The binder covers an acidic patch of strands and loops on a Mucilaginibacter protein annotated as phosphoribosylpyrophosphate synthetase, possibly a single domain of it. A lysine, some threonines and a few aliphatic side chains sit among the carboxylates.

Target sequence: MTETFILPVDYLGTEHEFKARLERYGYTHRIAVLIDEHTFNFEPDEEGCYRAINTPEQPKAPNVVSINLLRAVAEKLAKLGA

Starting antibody Fv: VH: QVQLQESGPGLVKPSETLSLTCTVSGFPIRKYDLHWVRQAPGKGLEWLGVIYSDGGTNYNTPFTSRLTISVDTSKNQFSLKLSSVTAADTAVYYCARAKGSSLDHWGQGTLVTVSS VL: EIVLTQSPDFQSVTPKEKVTITCRASQSTDASVHWYQQKPDQSPKLLIKHDEILNSGIPSRFSGSGSGTDFTLTINSLEAEDAATYYCQQKRNGVFTFGQGTKLEIK

Backbone model:
């Protein structure tokens, strides 16, 4: 069961807009956020903070996504209460 | 309300430089990526390039040697220069604002004719 | 480099009918496809973003679907004002690519 929505993020003064998908698994959920051609999965902790669970440890492509951008996305997700 | 408006000469001679300005209003120019797209008469849309909010640029491969995009944030303007034009550069030129991977607002377009 | 191939190039359609336009990407990625409408002598207008999401103010007769390499724009009950050229677009590696366009005319 999935729901697609738009996630606006202001990062370093620039307005970003990402496709996001809420994936519910009964009593838990995951938010898949598409950043360019890469999907990053976020899961909440007990306090409602989100963490990326498949963050690349050693990205080699020129489309590497900044850890700080992923943190901004996680903070936006927590603010939305998802 | 978000607006973009292209301006510049409608006629350019072959071998000269095509120069256009896009004036924006209703949004802070430095918060968005800004694009140029053109359309030859009767043809499809052709992406030319982007200037990012940090001043970096990315140009479509056929134009890398001839294209310059720049921004003047104090005037709410960004511009296009295309050098060494030929009749093949005759087109309607659009400026547009990106929000991520889509172009959510477009100017009305301006026709530039390259002719002797 | 991504090539977006639309089908058909041209279609003459009757009002109230359902119209389907396809966009095929030369490579499969997670990247979204966006759809634009361009009426004669007008600039393009963003119609559908991220495969399936209607842009603000777009009538509900428009819908989009697809993933991977195959994407579809649907007009469920065509109106005369929908006569236009439709373009798909994708961003990959910082490069914006448009399909060649699909022209719809009203019979």
């Amino acid at each position: 069961m999935t729901e697609t929505f738009i996630l606006p993020v202001d990062y370093l003064g620039t307005e970003h807009e990402f496709k996001a998908r809420l994936e519910r698994y009964g009593y838990t959920h995951r938010i898949a956020v598409l950043i360019d051609e890469h999907t990053f999965n976020f899961e909440p902790d007990e306090e409602g903070c989100y963490r990326a669970i498949n963050t690349p440890e050693q990205p080699k492509a020129p489309n590497v996504v900044s850890i700080n951008l992923l943190r901004a996305v996680a903070e936006k997700l927590a603010k939305l209460g998802a | 309300q978000v607006q973009l408006q292209e301006s510049g000469p409608g006629l350019v001679k072959p071998s000269e430089t095509l120069s256009l300005t896009c004036t924006v209003s209703g949004f802070p120019i430095r918060k968005y990526d800004l694009h140029w797209v053109r359309q030859a008469p009767g043809k499809g849309l052709e992406w030319l390039g982007v200037i990012y909010s940090d001043g970096g640029t990315n140009y479509n491969t056929p134009f890398t040697s001839r294209l310059t995009i720049s921004v003047d944030t104090s005037k709410n303007q960004f511009s296009l220069k295309l050098s060494s034009v030929t009749a093949a550069d005759t087109a309607v030129y659009y400026c547009a604002r990106a929000k991520g991977s889509s172009l959510d607002h477009w100017g009305q377009g301006t026709l530039v004719t390259v002719s002797s | 480099e991504i090539v977006l191939t639309q089908s058909p190039d041209f279609q003459s359609v009757t009002p109230k009918e359902k119209v389907t336009i396809t966009c095929r990407a030369s490579q499969s990625t997670d990247a979204s496809v966006h759809w634009y409408q361009q009426k004669p002598d007008q600039s393009p207008k963003l119609l559908i973003k991220h495969d399936e999401i209607l842009n603000s103010g777009i009538p509900s007769r428009f819908s989009g679907s697809g993933s991977g390499t195959d994407f579809t724009l649907t007009i469920n009950s065509l109106e005369a004002e929908d006569a236009a050229t439709y373009y798909c677009q994708q961003k990959r590696n910082g490069v914006f690519t448009f399909g060649q366009g699909t022209k719809l005319e009203i019979k």

The structures and changes in binding described here are all predicted, not measured. Numbering runs sequentially along each chain rather than by an antibody scheme. Each design is made from, and compared with, the working design, meaning the best so far.

## Design 1: heavy-chain 30

Changing R to L at heavy-chain position 30 computes as flat for binding against the starting design. This CDR-H1 arginine only grazes target G13, and leucine does little more against G13 and T14, so there seems little to gain or lose. Arginine stays.

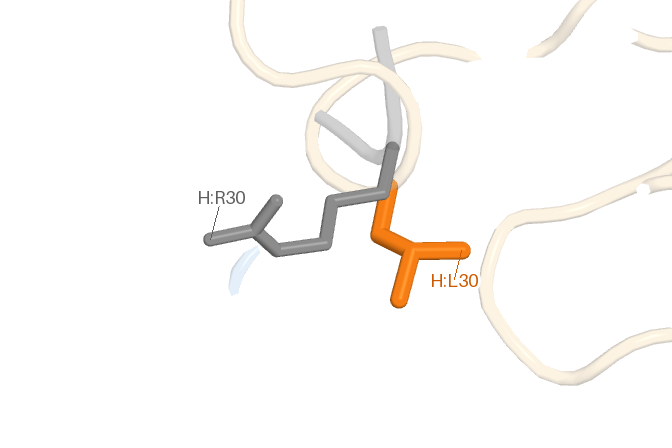
R to L at heavy-chain position 30, with the old side chain gray and the new one orange; target residues, blue in close-ups, are too distant to appear here. These views use one predicted model apiece and draw its polar contacts as dashes; the text goes by what most predictions agree on, which may be fewer bonds.

## Design 2: heavy-chain 99

With K to L at heavy-chain position 99, predicted binding is stronger than in the working design. The CDR-H3 lysine lies against target E17 without forming a salt bridge. Leucine covers both E15 and E17, and heavy-chain S53 now rests against target T14. Despite the surrounding acids, this site may value nonpolar contact with the glutamate methylenes over charge. Leucine is carried forward.

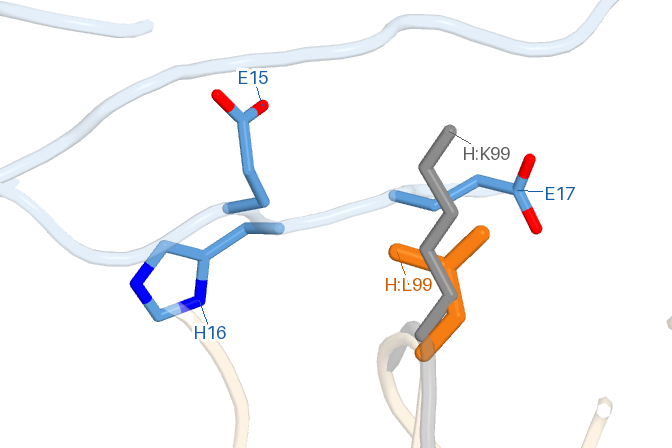
K to L at heavy-chain position 99, with target E15, H16 and E17.

## Design 3: light-chain 92

Changing R to Y at light-chain position 92 would probably improve binding. In CDR-L3, arginine hardly reaches target E37, whereas tyrosine packs against it. A broad ring apparently offers more than a flexible cation that never pairs with the acid. Tyrosine joins the working design.

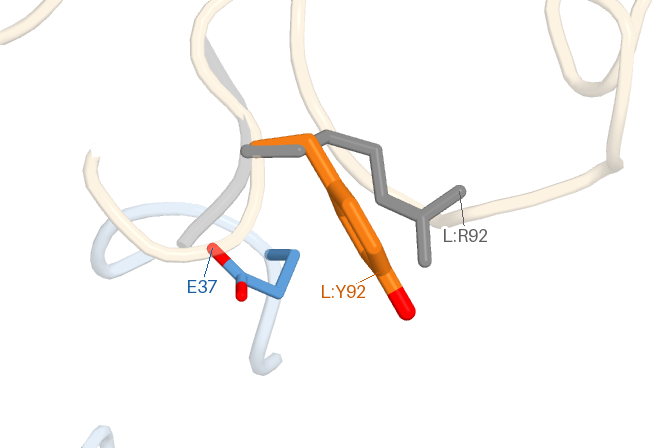
R to Y at light-chain position 92, with target E37.

## Design 4: heavy-chain 31

The computed effect of K to R at heavy-chain position 31 is neutral. Either CDR-H1 residue forms salt bridges with target D10 and E15 and a backbone-to-backbone hydrogen bond with E15. Arginine also lies against target G13 and hydrogen-bonds to its backbone, to no evident benefit, suggesting that the shared charge matters most. Lysine stays.

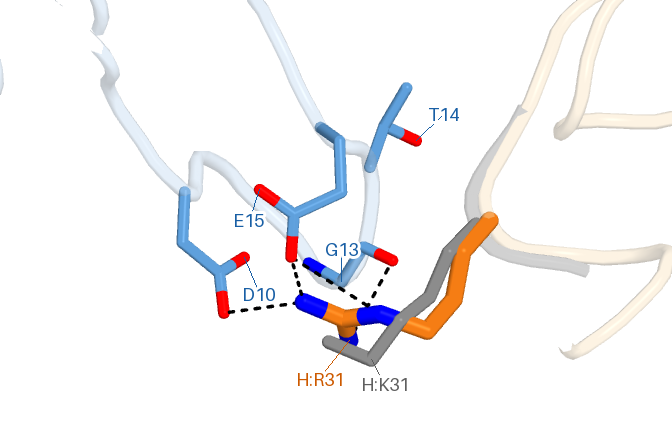
K to R at heavy-chain position 31, with target D10, G13, T14 and E15.

## Design 5: heavy-chain 32

In the variant with Y to T at heavy-chain position 32, modelled binding is weaker. The tyrosine ring rests on target E15, while the shorter threonine only brushes T14. Next door, heavy-chain K31 loses its salt bridge to target D10 and its packing against E15, so the ring may also help position that lysine. Tyrosine is kept.

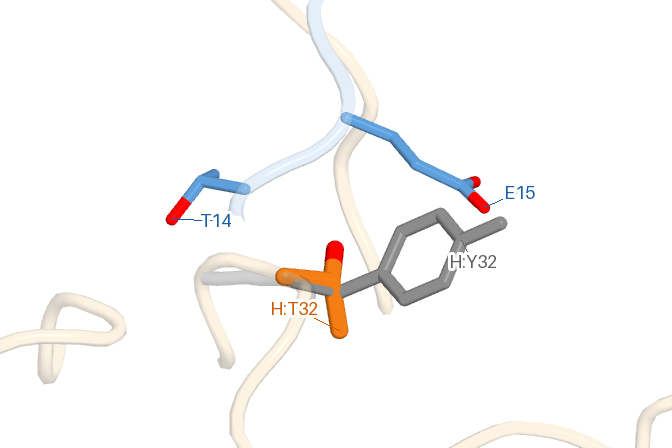
Y to T at heavy-chain position 32, with target T14 and E15.

## Design 6: light-chain 30

Changing D to Y at light-chain position 30 is expected to compromise binding. The CDR-L1 aspartate hydrogen-bonds to target T39. Tyrosine trades that for glancing contact with target L34, D36 and E37, apparently poor compensation for a well-placed polar bond. Aspartate stays.

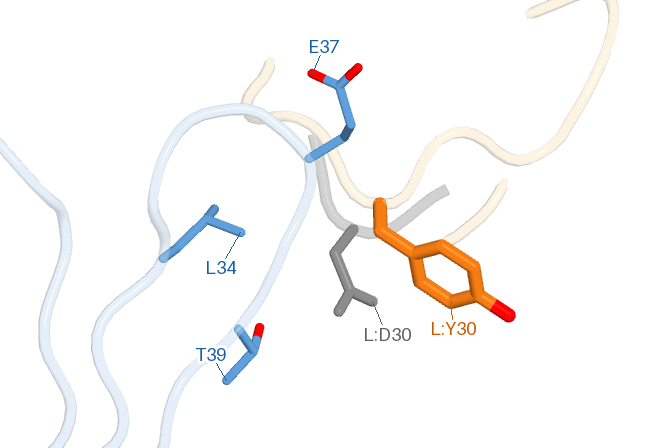
D to Y at light-chain position 30, with target L34, E37 and T39.

## Design 7: light-chain 31

A to K at light-chain position 31 computes as strongly negative for binding. Alanine sits against target E37, but with lysine the complex cannot be placed reliably, so there are no new contacts to interpret. The space may be too tight for a long side chain, however attractive its charge. Alanine remains.

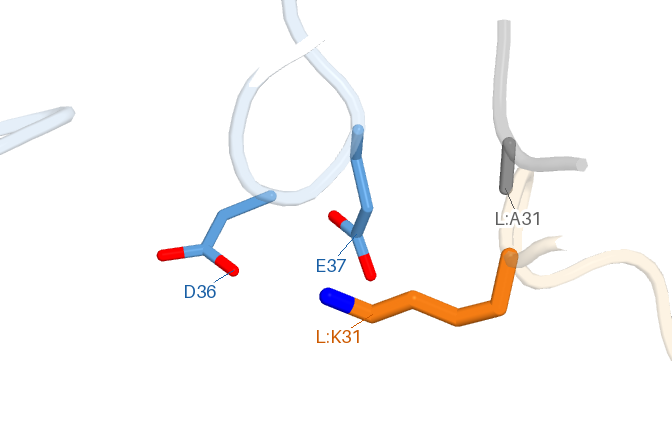
A to K at light-chain position 31, with target D36 and E37.

## Design 8: heavy-chain 33

With D to H at heavy-chain position 33, predicted binding is about as strong as in the working design. Both side chains merely skim target T14 from CDR-H1, which may be why removing an acid near this acidic surface brings nothing. The change is set aside.

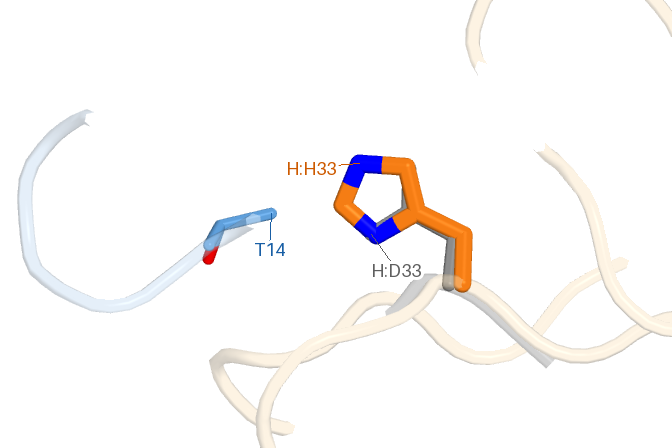
D to H at heavy-chain position 33, with target T14.

## Design 9: heavy-chain 53 and light-chain 51

Combining S to T at heavy-chain position 53 with D to G at light-chain position 51 would probably leave binding much the same. In CDR-H2, threonine preserves serine's hydrogen bond and packing with target T14. In CDR-L2, glycine gives up a salt bridge to target K19, and light-chain H50 leaves target I6. That bridge may be dispensable, although the changes could also offset each other. Neither is kept.

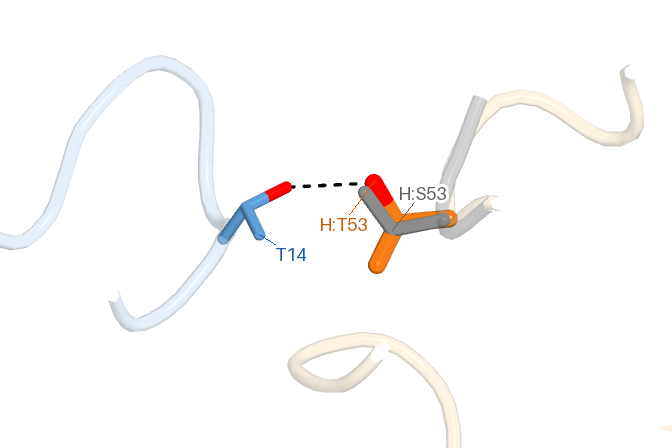
S to T at heavy-chain position 53, with target T14.

## Design 10: heavy-chain 56 and 101

Together, G to S at heavy-chain position 56 and S to T at heavy-chain position 101 compute as positive for binding. Position 56, in CDR-H2, makes no lasting target contact either way. In CDR-H3, threonine packs against target D36 where serine had no stable contact, while light-chain H50 loses touch with target I6. The added methyl is a plausible explanation, but neither change is tested alone. Both are carried forward.

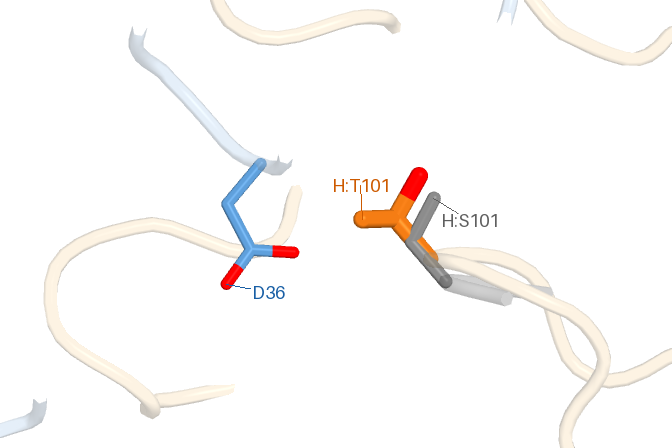
S to T at heavy-chain position 101, with target D36.

## Design 11: light-chain 49

In the variant with K to D at light-chain position 49, predicted binding is far weaker. This lysine belongs to the framework, yet forms a salt bridge with target E17. Aspartate makes no sustained contact, and presumably adds repulsion to the loss of the ion pair. Lysine stays.

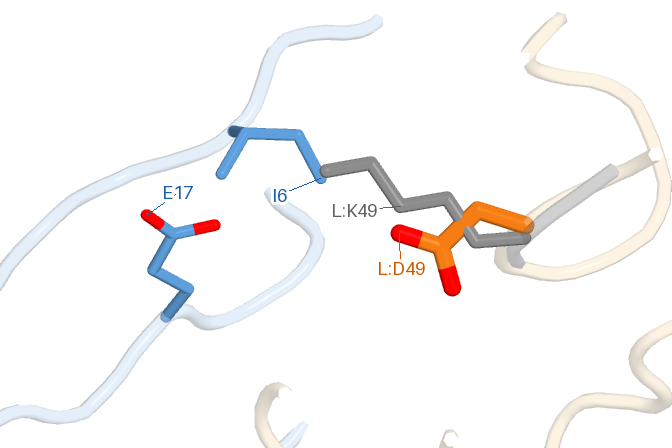
K to D at light-chain position 49, with target I6 and E17.

## Design 12: light-chain 52

Changing E to D at light-chain position 52 is expected to leave binding essentially untouched. Both acids reach target K19 from CDR-L2 to form a salt bridge, so the pairing seems to tolerate a shorter side chain. Light-chain I53 also gains contact with that lysine, without apparent reward. Glutamate is retained.

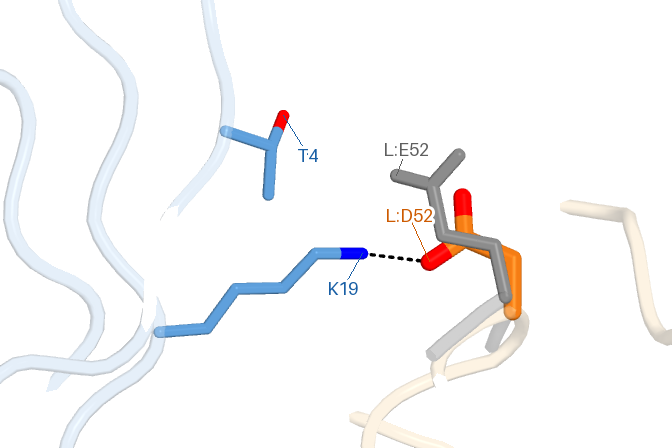
E to D at light-chain position 52, with target T4 and K19.

## Design 13: light-chain 32

The computed effect of S to R at light-chain position 32 is negative for binding. The CDR-L1 serine lightly touches target K19 and L34. Arginine packs against L34, but heavy-chain K31 loses its packing on target E15. The added bulk may disturb how the Fv sits, and a positive charge near target K19 may be unwelcome. Serine stays.

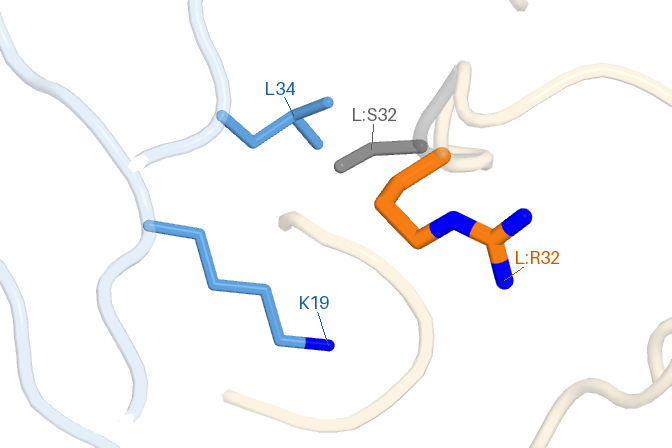
S to R at light-chain position 32, with target K19 and L34.

## Design 14: light-chain 49 and 53

With K to N at light-chain position 49 and I to T at light-chain position 53, modelled binding is much weaker. Asparagine reduces the salt bridge with target E17 to a hydrogen bond, and threonine scarcely reaches target I6, where isoleucine packed. Light-chain H50 picks up contact with I6, but light-chain E52 loses its bridge to target K19. Lost charge pairing and lost hydrophobic contact could both contribute. Neither change is kept.

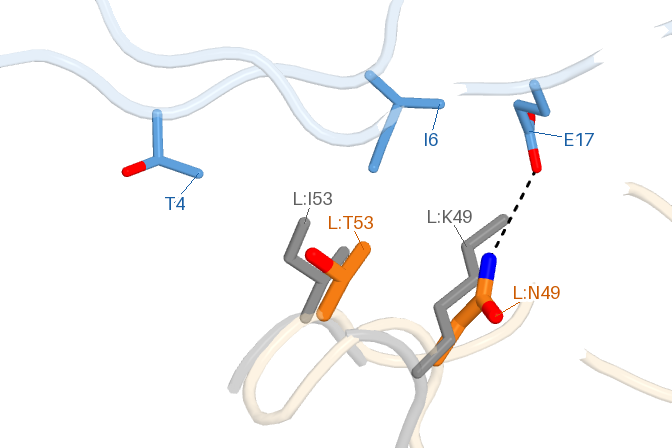
K to N at light-chain position 49 and I to T at light-chain position 53, with target T4, I6 and E17.

## Design 15: heavy-chain 53 and light-chain 30

Pairing S to F at heavy-chain position 53 with D to R at light-chain position 30 is predicted to compromise binding severely. Phenylalanine still lies against target T14 but has no hydroxyl for the hydrogen bond. Arginine loses the bond to target T39 and only brushes L34 and E37. Each chain thus gives up a polar anchor, though the cost cannot be divided between them. Both changes are dropped.

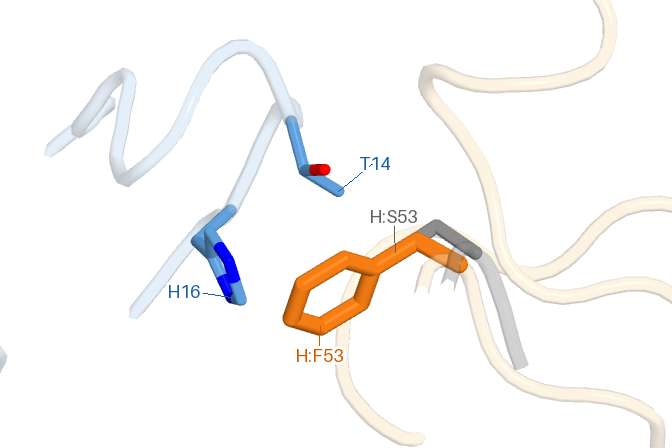
S to F at heavy-chain position 53, with target T14 and H16.

## Design 16: heavy-chain 32 and light-chain 31

Y to F at heavy-chain position 32, together with A to G at light-chain position 31, computes as negative for binding. Phenylalanine keeps the ring on target E15, while glycine replaces alanine's packing on target E37 with faint contacts to L34, D36 and E37. The missing methyl is the visible loss, but a looser loop or the missing tyrosine hydroxyl could matter too. The working design is unchanged.

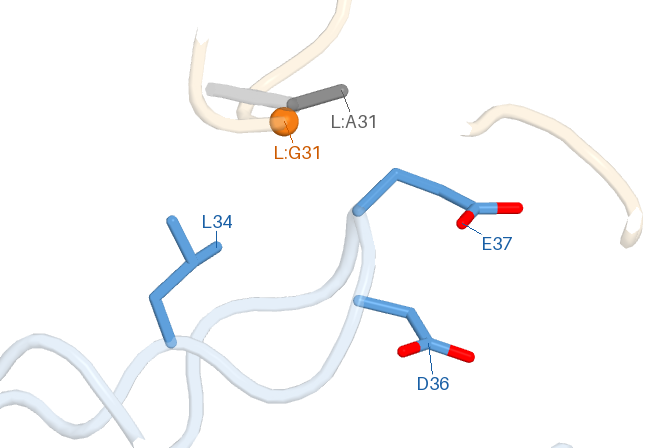
A to G at light-chain position 31, with target L34, D36 and E37.

## Design 17: light-chain 32

In the variant with S to Y at light-chain position 32, predicted binding is far weaker. Where serine made only slight contact, tyrosine hydrogen-bonds to the backbone of target K19 and L34 and packs against both, as well as D36. However, the whole Fv shifts. Heavy-chain K31 loses its salt bridge to target D10 and its backbone bond and packing with E15. New heavy-chain contacts with target L12 and T14 apparently cannot compensate. As with arginine, local gains seem to cost contacts across the interface, and serine stays.

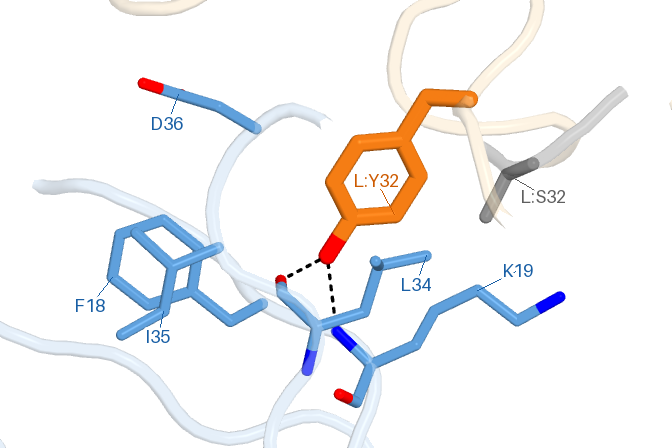
S to Y at light-chain position 32, with target F18, K19, L34, I35 and D36.

## Design 18: heavy-chain 32 and light-chain 91

Combining Y to H at heavy-chain position 32 with K to N at light-chain position 91 is expected to weaken binding greatly. Histidine keeps the packing on target E15 and adds a hydrogen bond, but heavy-chain K31 loses its salt bridge to that glutamate. In CDR-L3, asparagine forfeits lysine's packing and salt bridge with target D36, while elsewhere light-chain H50 regains target I6. The lost ion pairs are a likely cause, though neither change is isolated. Neither is adopted.

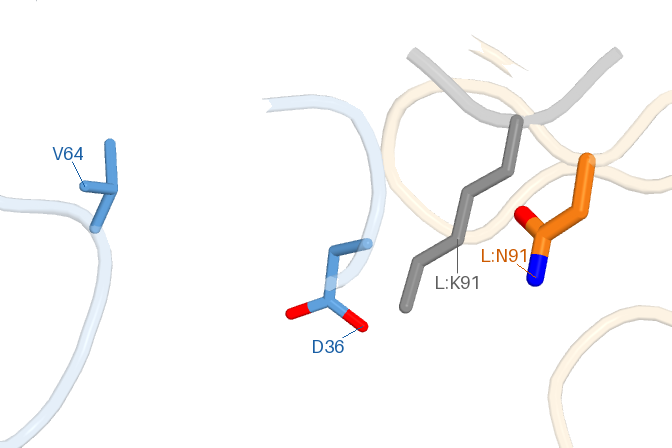
K to N at light-chain position 91, with target D36 and V64.

## What this target wants

The best overall is design 10, predicted to bind far better than the start, with moderate confidence in its modelled interface. It carries heavy-chain S56, L99 and T101 and light-chain Y92.

Final sequence: VH: QVQLQESGPGLVKPSETLSLTCTVSGFPIRKYDLHWVRQAPGKGLEWLGVIYSDGSTNYNTPFTSRLTISVDTSKNQFSLKLSSVTAADTAVYYCARALGTSLDHWGQGTLVTVSS VL: EIVLTQSPDFQSVTPKEKVTITCRASQSTDASVHWYQQKPDQSPKLLIKHDEILNSGIPSRFSGSGSGTDFTLTINSLEAEDAATYYCQQKYNGVFTFGQGTKLEIK

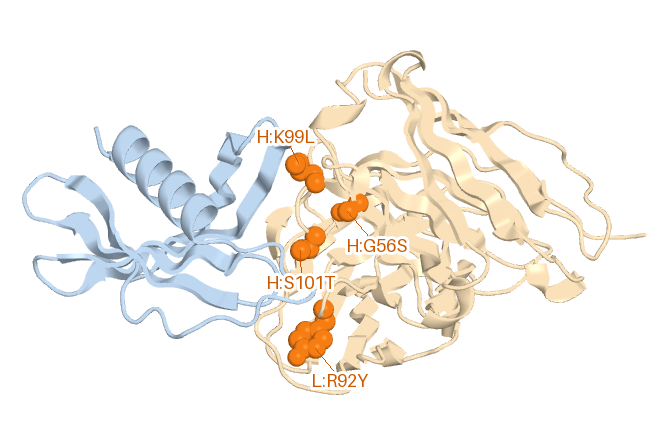
The final complex, with the target pale blue, the binder pale orange and the side chains that differ from the start as orange spheres.

The predictions favor positive charges where they can pair directly: lysine or arginine at heavy-chain 31 for target D10 and E15, lysine at light-chain 49 for target E17, and probably lysine at light-chain 91 for target D36. Target K19 is met by CDR-L2 acids, with either acid serving at light-chain 52.

Elsewhere they favor uncharged packing against the target's acids: a ring at heavy-chain 32, leucine at heavy-chain 99, tyrosine at light-chain 92 and possibly threonine at heavy-chain 101. Short polar groups suit the target's threonines, with light-chain D30 for T39 and, judging from paired changes, serine or threonine at heavy-chain 53 for T14. Light-chain I53 supplies hydrophobic contact with target I6.

The models argue for keeping light-chain A31 and S32 small, and against reversing the charge at light-chain 49, trading hydrogen bonds for bulk, or adding a cation merely because the surface is acidic.